The target is a protein from Pseudomonadota annotated as containing the intracellular domain of the magnesium transporter MgtE. The binding site is a largely helical surface, formed by residues from the first third of the chain and from its C-terminal end.

Target sequence: MLFRYFRSDDVFVRALRAAVASHRPAALHALLASHGDRAFAKALSDLSGRVIADALSMLPASNRAGVLNRLSLAARNRLRENEGSHARDSLYARSAASGSPLFLLW

Starting binder, a three-helix miniprotein of 85 residues: NSDKEEADRILDIIALMIMAALELIDEEKKSGGEDSSYKRILKAKLNTLEKILKEFKKEPPFKDEENKEMINLFYEIAKKLKKLV

Modelled complex:
Amino acid sequence: MLFRYFRSDDVFVRALRAAVASHRPAALHALLASHGDRAFAKALSDLSGRVIADALSMLPASNRAGVLNRLSLAARNRLRENEGSHARDSLYARSAASGSPLFLLW
Amino acid sequence: NSDKEEADRILDIIALMIMAALELIDEEKKSGGEDSSYKRILKAKLNTLEKILKEFKKEPPFKDEENKEMINLFYEIAKKLKKLV
């Protein structure tokens, strides 16, 4: 099945990292919707605390708890260390202004 | 190491393009193929993605063998996606 072939952790983690780095919440929401909380949190658990924090700030509040609760212990620790820095300000507002549909990215 | 950073940036963007193509394929299947403009746009985008990856196979933008293998994987994925459209 194609989804199984394209759900390799390496491909998904790279796409997730690109969506966060480019400040594209619509892309991030689509990745969450297509893969579910468990796979999404598993992919985030491979990333830095900063990237995890940025990703969570771009998610709707209703999705954050589900993803946060499924992060690995190591990932939660990295996120907790990042929380010792300044609170993230309006990345969501900036991303919303630049968020275009995925099929228009090309 | 700037080579590794450039490779990750390129590979991450290509991975996002692959995931976007998967989303478009899924949307096309849900519509039952009623919107032929979706199919035409999707074919054009997949052709472009395949051509980009073919050029990267021919003249890799980075030297690391693991990243070259990732280009090969992405190229095979793009070819399979084209067959579904």

The site includes aromatic residues (Phe3, Phe6, Phe103, Trp106), small alanines (Ala15, Ala18, Ala27) and charged residues (Asp10, Arg14, Arg17). Every structure here is computed, and every outcome comes from comparing predicted interfaces rather than from measurement. Each step mutates the template, meaning the best design so far, and is judged against it. Mutations always refer to the binder.

The first step is Met70→Ile, in helix 3, and predicted binding is much stronger. The methionine lies against target Asp10, whereas the isoleucine only grazes target Arg14. Elsewhere, binder Leu22 gains contact with target Leu2, and binder Met19 loses target Phe12. These small exchanges hardly explain so large a gain, though a shorter, stiffer side chain may let the helices settle better. This design becomes the template.

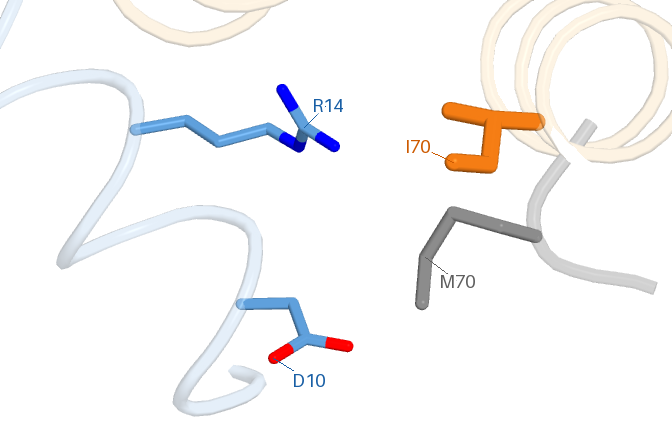
Met70→Ile beside target Asp10 and Arg14, with the old side chain in gray, the new one in orange and target residues in blue. These views use one predicted model apiece and draw its polar contacts as dashes; the text goes by what most predictions agree on, which may be fewer bonds.

Leu22→Phe + Ile70→Tyr + Lys80→Ala weakens predicted binding. In helix 1, Leu22 reaches target Leu2, Phe3 and Phe6, but phenylalanine keeps only Phe3. Ala80 loses the lysine's contact with target Phe6, and binder Asp26 and Leu84 also part from the target's N-terminal residues. Tyr70 does form a hydrogen bond to target Asp10 and rests against Arg14, but the lost nonpolar contact probably outweighs this. The template is unchanged.

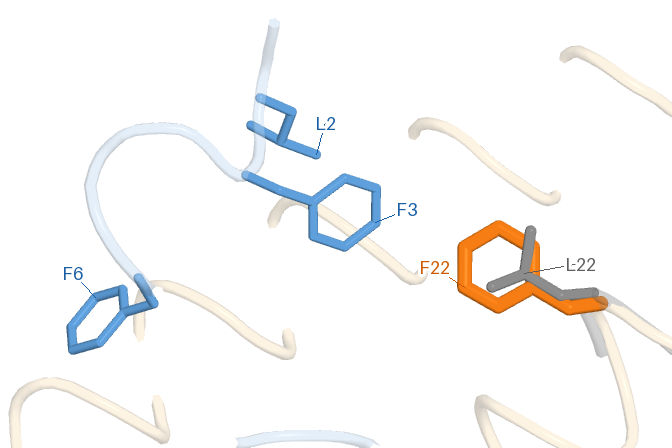
Leu22→Phe with target Leu2, Phe3 and Phe6.

With Ala15→Glu + Leu16→Phe + Met17→Val, predicted binding is much weaker, and the binder can no longer be placed with confidence. In the template, binder Ala15 fits against target Val11, Arg14 and Ala15. Leu16 covers target Ala15, Ala18 and Ala19, and Met17 reaches target Phe103 and Trp106. A buried charge, a bulky ring or a shortened side chain could each spoil this close fit, and the step cannot separate them. All are discarded.

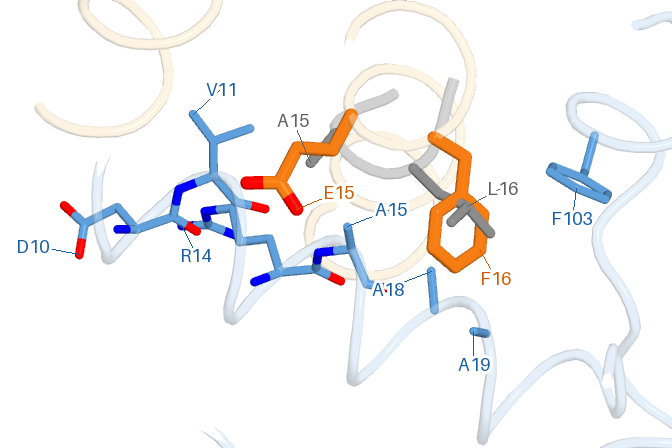
Leu16→Phe and Ala15→Glu, overlaid on the template's pose, near target Val11, Arg14, Ala15, Ala18 and Ala19.

Ser2→Lys + Leu49→Ile + Phe62→Ile also gives much weaker predicted binding and is dropped. Positions 2 and 62 have no lasting target contact before or after, and either side chain at 49, in helix 2, just brushes target Trp106. The differences lie elsewhere: binder Leu11 loses target Arg14, which Phe74 now meets, and binder Leu22 loses target Leu2. A disturbance of the binder's own packing is possible, but the contacts give no clear cause.

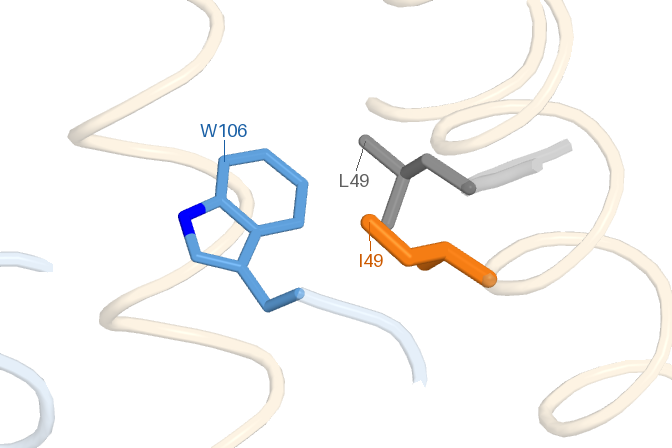
Leu49→Ile near target Trp106.

The next step, Asn72→Lys in helix 3, leaves predicted binding weaker. Neither side chain holds a contact with the target. Binder Asp26 loses target Phe3 and binder Leu81 loses target Phe6, so any effect appears indirect. The template keeps Asn72.

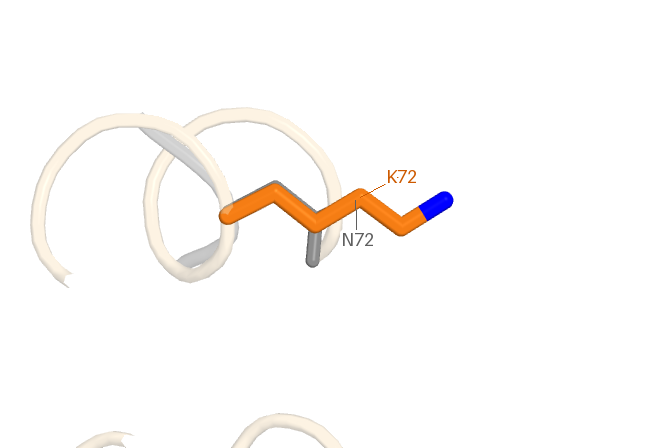
Asn72→Lys, with no target residue close enough to show.

Asp12→Tyr + Leu16→Phe + Glu23→Leu makes predicted binding much weaker, with no reliable pose. Binder Asp12 forms salt bridges with target Arg14 and Arg17, which a neutral tyrosine cannot replace. Phenylalanine again takes the place of Leu16 over the target's alanines, and leucine replaces a glutamate lying against target Phe3 and Ala30. Lost charge pairing and crowding are both plausible causes. None of these mutations is kept.

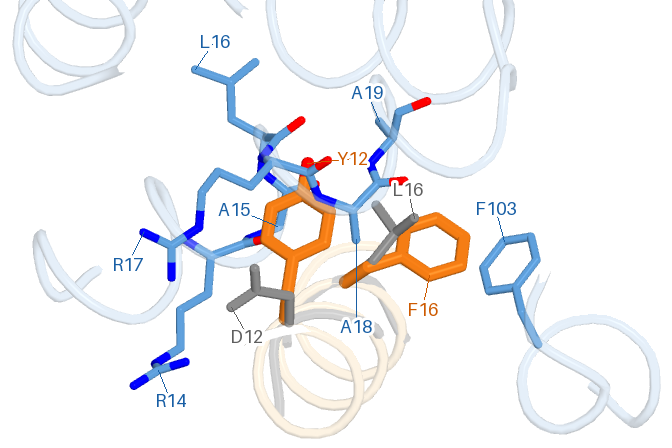
Leu16→Phe and Asp12→Tyr, overlaid on the template's pose, near target Arg14, Ala15, Arg17, Ala18 and Ala19.

For Glu55→Asp, in helix 2, predicted binding is much weaker and the pose is uncertain. Glu55 makes no persistent target contact, so the interface offers no explanation. Aspartate has the same charge but favors helices less, which might matter for the binder's fold. Glu55 stays.

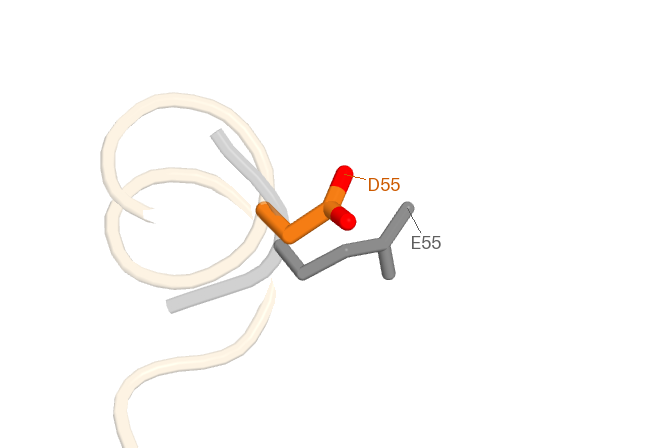
Glu55→Asp, with no target residue nearby.

Leu73→Thr, in helix 3, produces much weaker predicted binding and no trustworthy placement. Leu73 has no stable contact with the target either. Threonine is smaller, more polar and less suited to a helix, so it may pack poorly among these neighbors. The template stands.

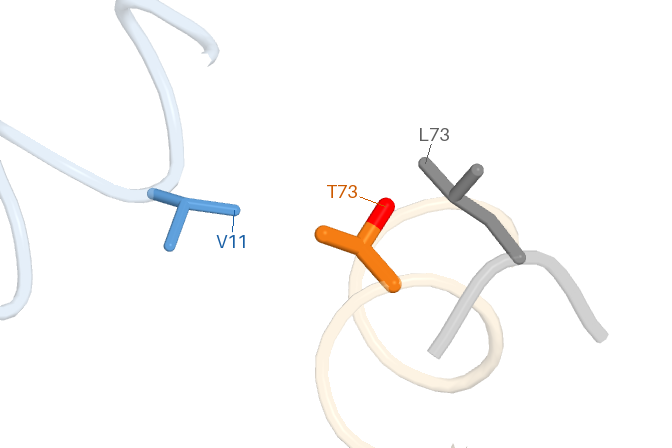
Leu73→Thr near target Val11.

After Ile52→Phe, in helix 2, predicted binding is weaker. The ring makes fuller contact with target Leu102 than the isoleucine does, and binder Met19 regains target Phe12. However, binder Leu22 and Leu84 both lose target Leu2. Added bulk at one edge of the interface may pull the binder away from the other, and the mutation is set aside.

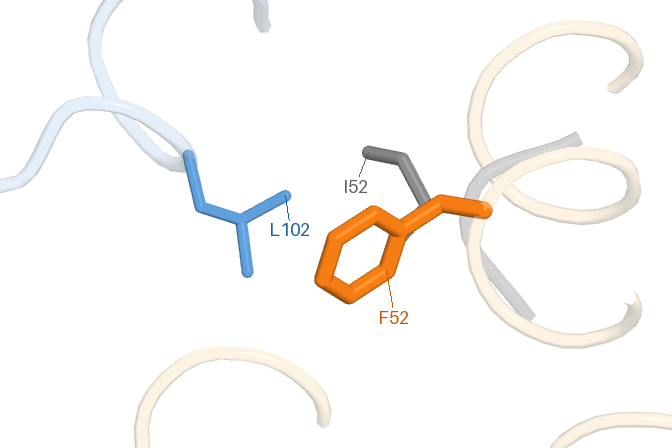
Ile52→Phe beside target Leu102.

Ile13→Thr, in helix 1, greatly weakens predicted binding and leaves the pose in doubt. The isoleucine lies against target Phe103, and threonine would offer that ring less nonpolar surface. Without a dependable structure, it is unclear whether this is the cause. Ile13 is retained.

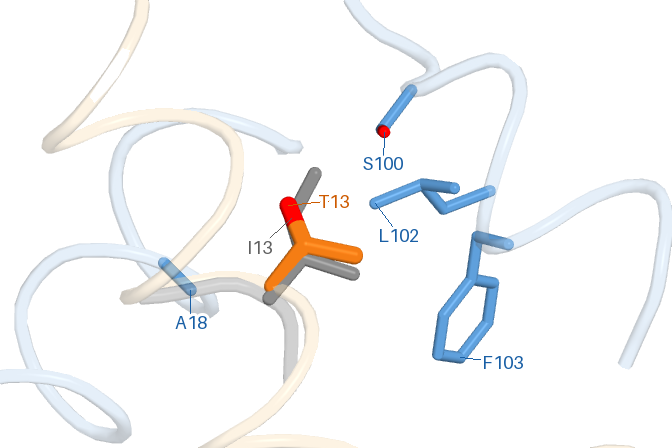
Ile13→Thr among target Ala18, Ser100, Leu102 and Phe103.

Glu27→Lys, in helix 1, strengthens predicted binding. Neither residue has a regular partner on the target, but binder Thr48 and Ile52 both gain contact with target Leu105. The charge reversal may ease repulsion among the neighboring acidic residues of the binder, though its link to the new contacts is uncertain. This design is the new template.

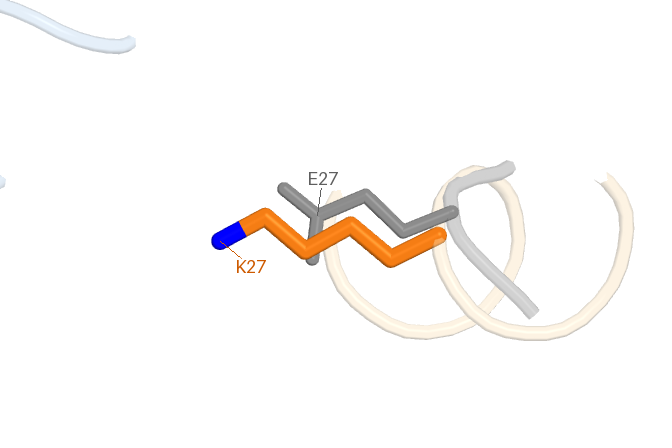
Glu27→Lys, with no target residue within drawing range.

On this template, Leu73→Thr again gives much weaker predicted binding, without a credible pose. Leu73 still makes no sustained target contact, so the interface does not account for the result. The presence of Lys27 does not make the mutation tolerable, and it is rejected.

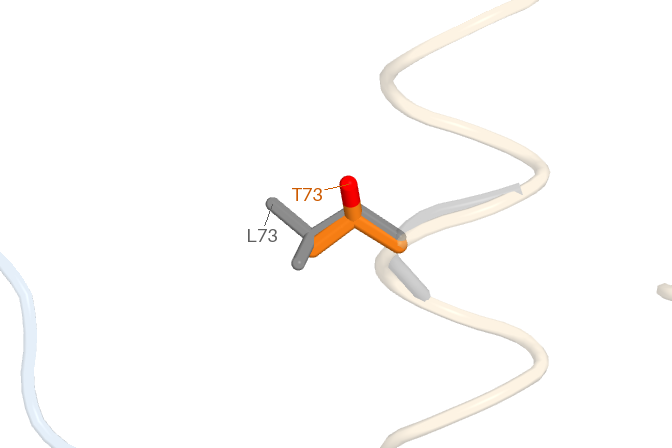
Leu73→Thr, overlaid on the template's pose, with no target residue close enough to show.

Ile10→His + Leu16→Ile + Leu22→Arg, all in helix 1, makes predicted binding much weaker, and no pose is well supported. In the template, Ile10 skims target Leu102, Leu16 spans the target's alanines and Phe103, and Leu22 sits against target Leu2, Phe3 and Phe6. Arginine would bring a charge into that last nonpolar cluster, a likely problem, but the polar histidine or the different branching of Ile16 could also contribute. The template is unchanged.

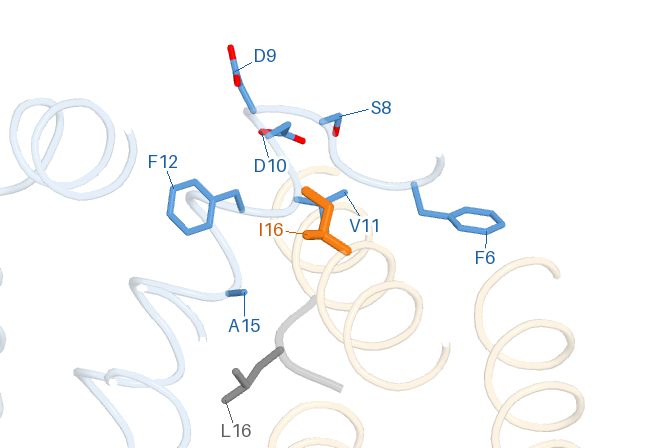
Leu16→Ile, overlaid on the template's pose, with target Phe6, Val11, Phe12 and Ala15 among the residues shown.

With Ala20→Leu + Glu23→Ile + Tyr38→Lys, predicted binding is stronger. Ala20 only grazes target Trp106, whereas leucine reaches target Ala27. Glu23 makes slight contact with target Ala30, whereas isoleucine nestles against Ala30, Leu31 and Ser34. Position 38, in helix 2, stays off the interface. Binder Ala21 gains target Trp106 and Lys80 gains target Leu2, although binder Asp8 loses a salt bridge to target Arg17 and Leu81 loses target Phe6. Wider nonpolar coverage by helix 1 is the likely benefit, but no mutation can be credited individually. All three enter the template.

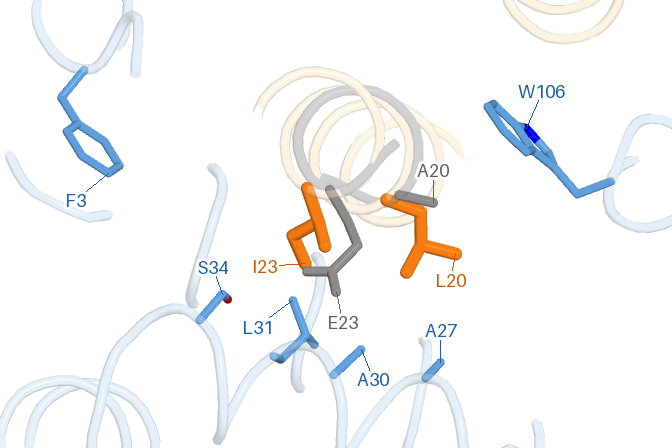
Glu23→Ile and Ala20→Leu with target Phe3, Ala27, Ala30, Leu31, Ser34 and Trp106.

Leu20→Lys leaves predicted binding much weaker, and the binder adopts a different pose. The leucine's contact with target Ala27 disappears, and lysine finds no steady partner. Since both alanine and leucine are accommodated here, the charge is probably what this nonpolar spot cannot accept. Leu20 stays.

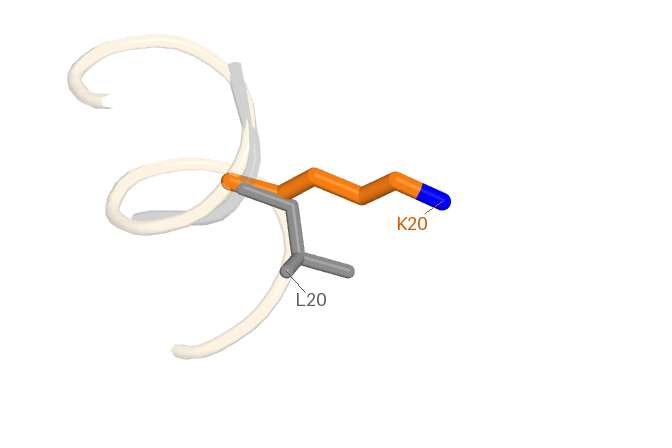
Leu20→Lys, with the earlier binder overlaid on the new pose and no target residue close enough to show.

Asn72→Lys + Leu73→Thr + Phe74→Leu, in helix 3, gives stronger predicted binding. Leu74 sits firmly against target Val11, where phenylalanine only brushes Val11 and Arg14. The light contact at position 73 moves from target Tyr5 and Phe6 to Ser8 and Val11, while position 72 remains clear of the target. Binder Glu66 gains a salt bridge to target Arg14, Ile70 meets target Asp10, and Met17 meets target Phe103. In exchange, binder Ile52 loses target Leu105 and Lys80 loses target Leu2.

Lys72 and Thr73 each weaken predicted binding when introduced alone into earlier templates, so their effects evidently depend on context. The smaller Leu74 may let helix 3 reseat, but it is not tested alone, and the template has also changed in the meantime. The three are carried forward together.

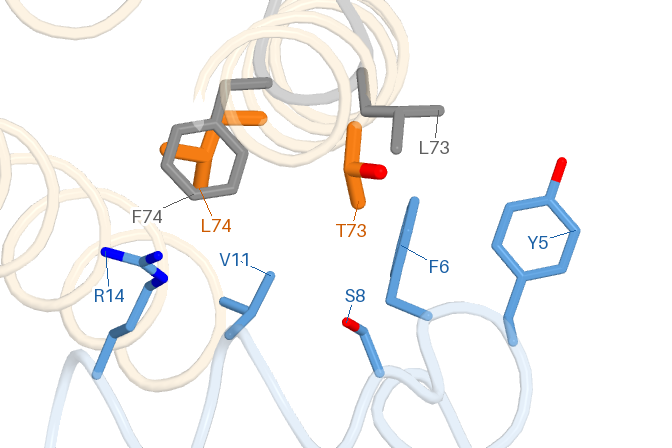
Phe74→Leu and Leu73→Thr with target Tyr5, Phe6, Ser8, Val11 and Arg14.

Leu16→Lys makes predicted binding much weaker, with no convincing pose. Leu16 now touches target Ala15, Ala18, Ala19, Ala27 and Phe103, none of which can offset a buried positive charge. Every variant that replaces this leucine fares poorly, although only lysine is tested by itself. The template keeps Leu16.

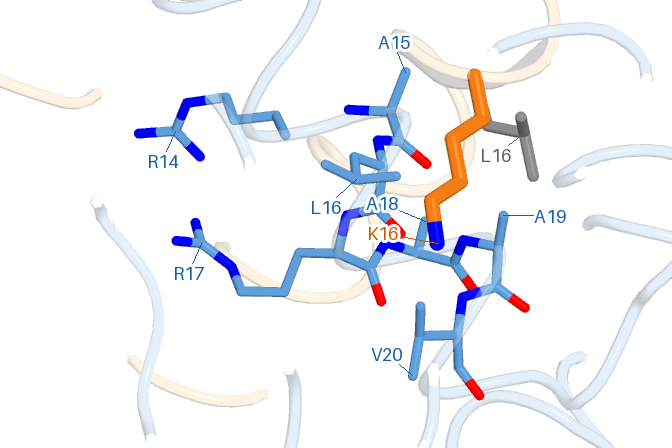
Leu16→Lys, overlaid on the template's pose, near target Arg14, Ala15, Arg17, Ala18 and Ala19.

Ile13→Ser leaves predicted binding essentially unchanged. Serine gives up the isoleucine's contacts with target Leu102 and Phe103 and only skims target Ala18. Binder Leu20 and Ala21 lose target Trp106, Thr48 loses target Leu105, and Glu66 approaches the like-charged target Asp10. The contacts do not explain why this costs so little. They also leave the earlier threonine result unresolved, since a need for nonpolar bulk at position 13 cannot hold in both templates. With no gain, Ile13 remains.

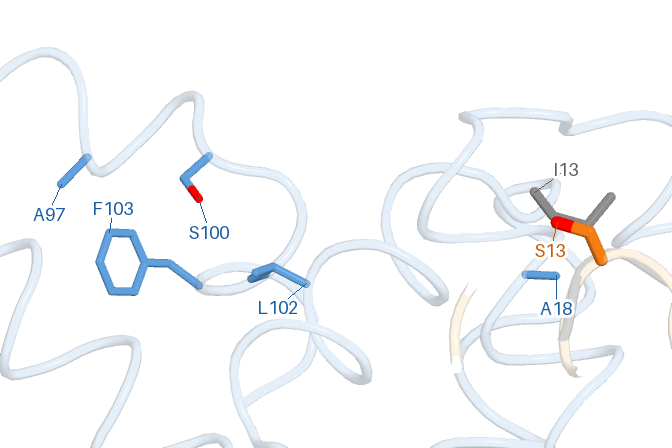
Ile13→Ser among target Ala18, Ala97, Ser100, Leu102 and Phe103.

The best design therefore carries Ala20→Leu + Glu23→Ile + Glu27→Lys + Tyr38→Lys + Met70→Ile + Asn72→Lys + Leu73→Thr + Phe74→Leu. Its interface is modelled with confidence, and its predicted binding is much stronger than that of the starting binder.

Final sequence: NSDKEEADRILDIIALMIMLALILIDKEKKSGGEDSSKKRILKAKLNTLEKILKEFKKEPPFKDEENKEIIKTLYEIAKKLKKLV

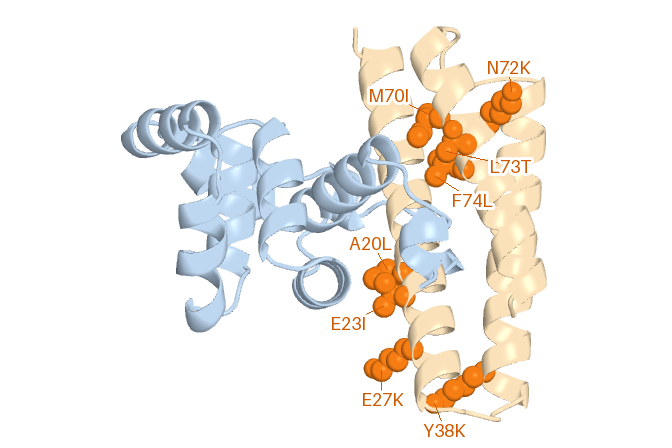
The final complex, with the target in pale blue, the binder in pale orange and side chains that differ from the start as orange spheres.

For this target, the predictions favor a binder whose first helix presents a long nonpolar face. Binder Ala15 and Leu16 fit closely against the target helix bearing Ala15 and Ala18, while Leu20 and Ile23 extend the contact to target Ala27, Ala30 and Leu31. On one flank, binder Leu22 meets target Leu2, Phe3 and Phe6. On the other, binder Met17 meets target Leu102, Phe103 and Trp106, assisted by the less strictly required Ile13. Helix 3 contributes best with medium-sized aliphatic residues, Ile70 beside target Asp10 and Arg14, and Leu74 against target Val11. Acidic side chains suit the rim, where binder Asp12 pairs with target Arg14 and Arg17, and binder Glu66 with Arg14.

The predictions most clearly disfavor a positive charge at binder positions 16 and 20. They also disfavor an added aromatic ring at 52 and, on the weaker evidence of combined mutations, rings at 12, 16 and 22 or charges at 15 and 22. Positions with little target contact, such as 27, 55, 72 and 73, can still change predicted binding, so each mutation there is best judged in the template that will carry it.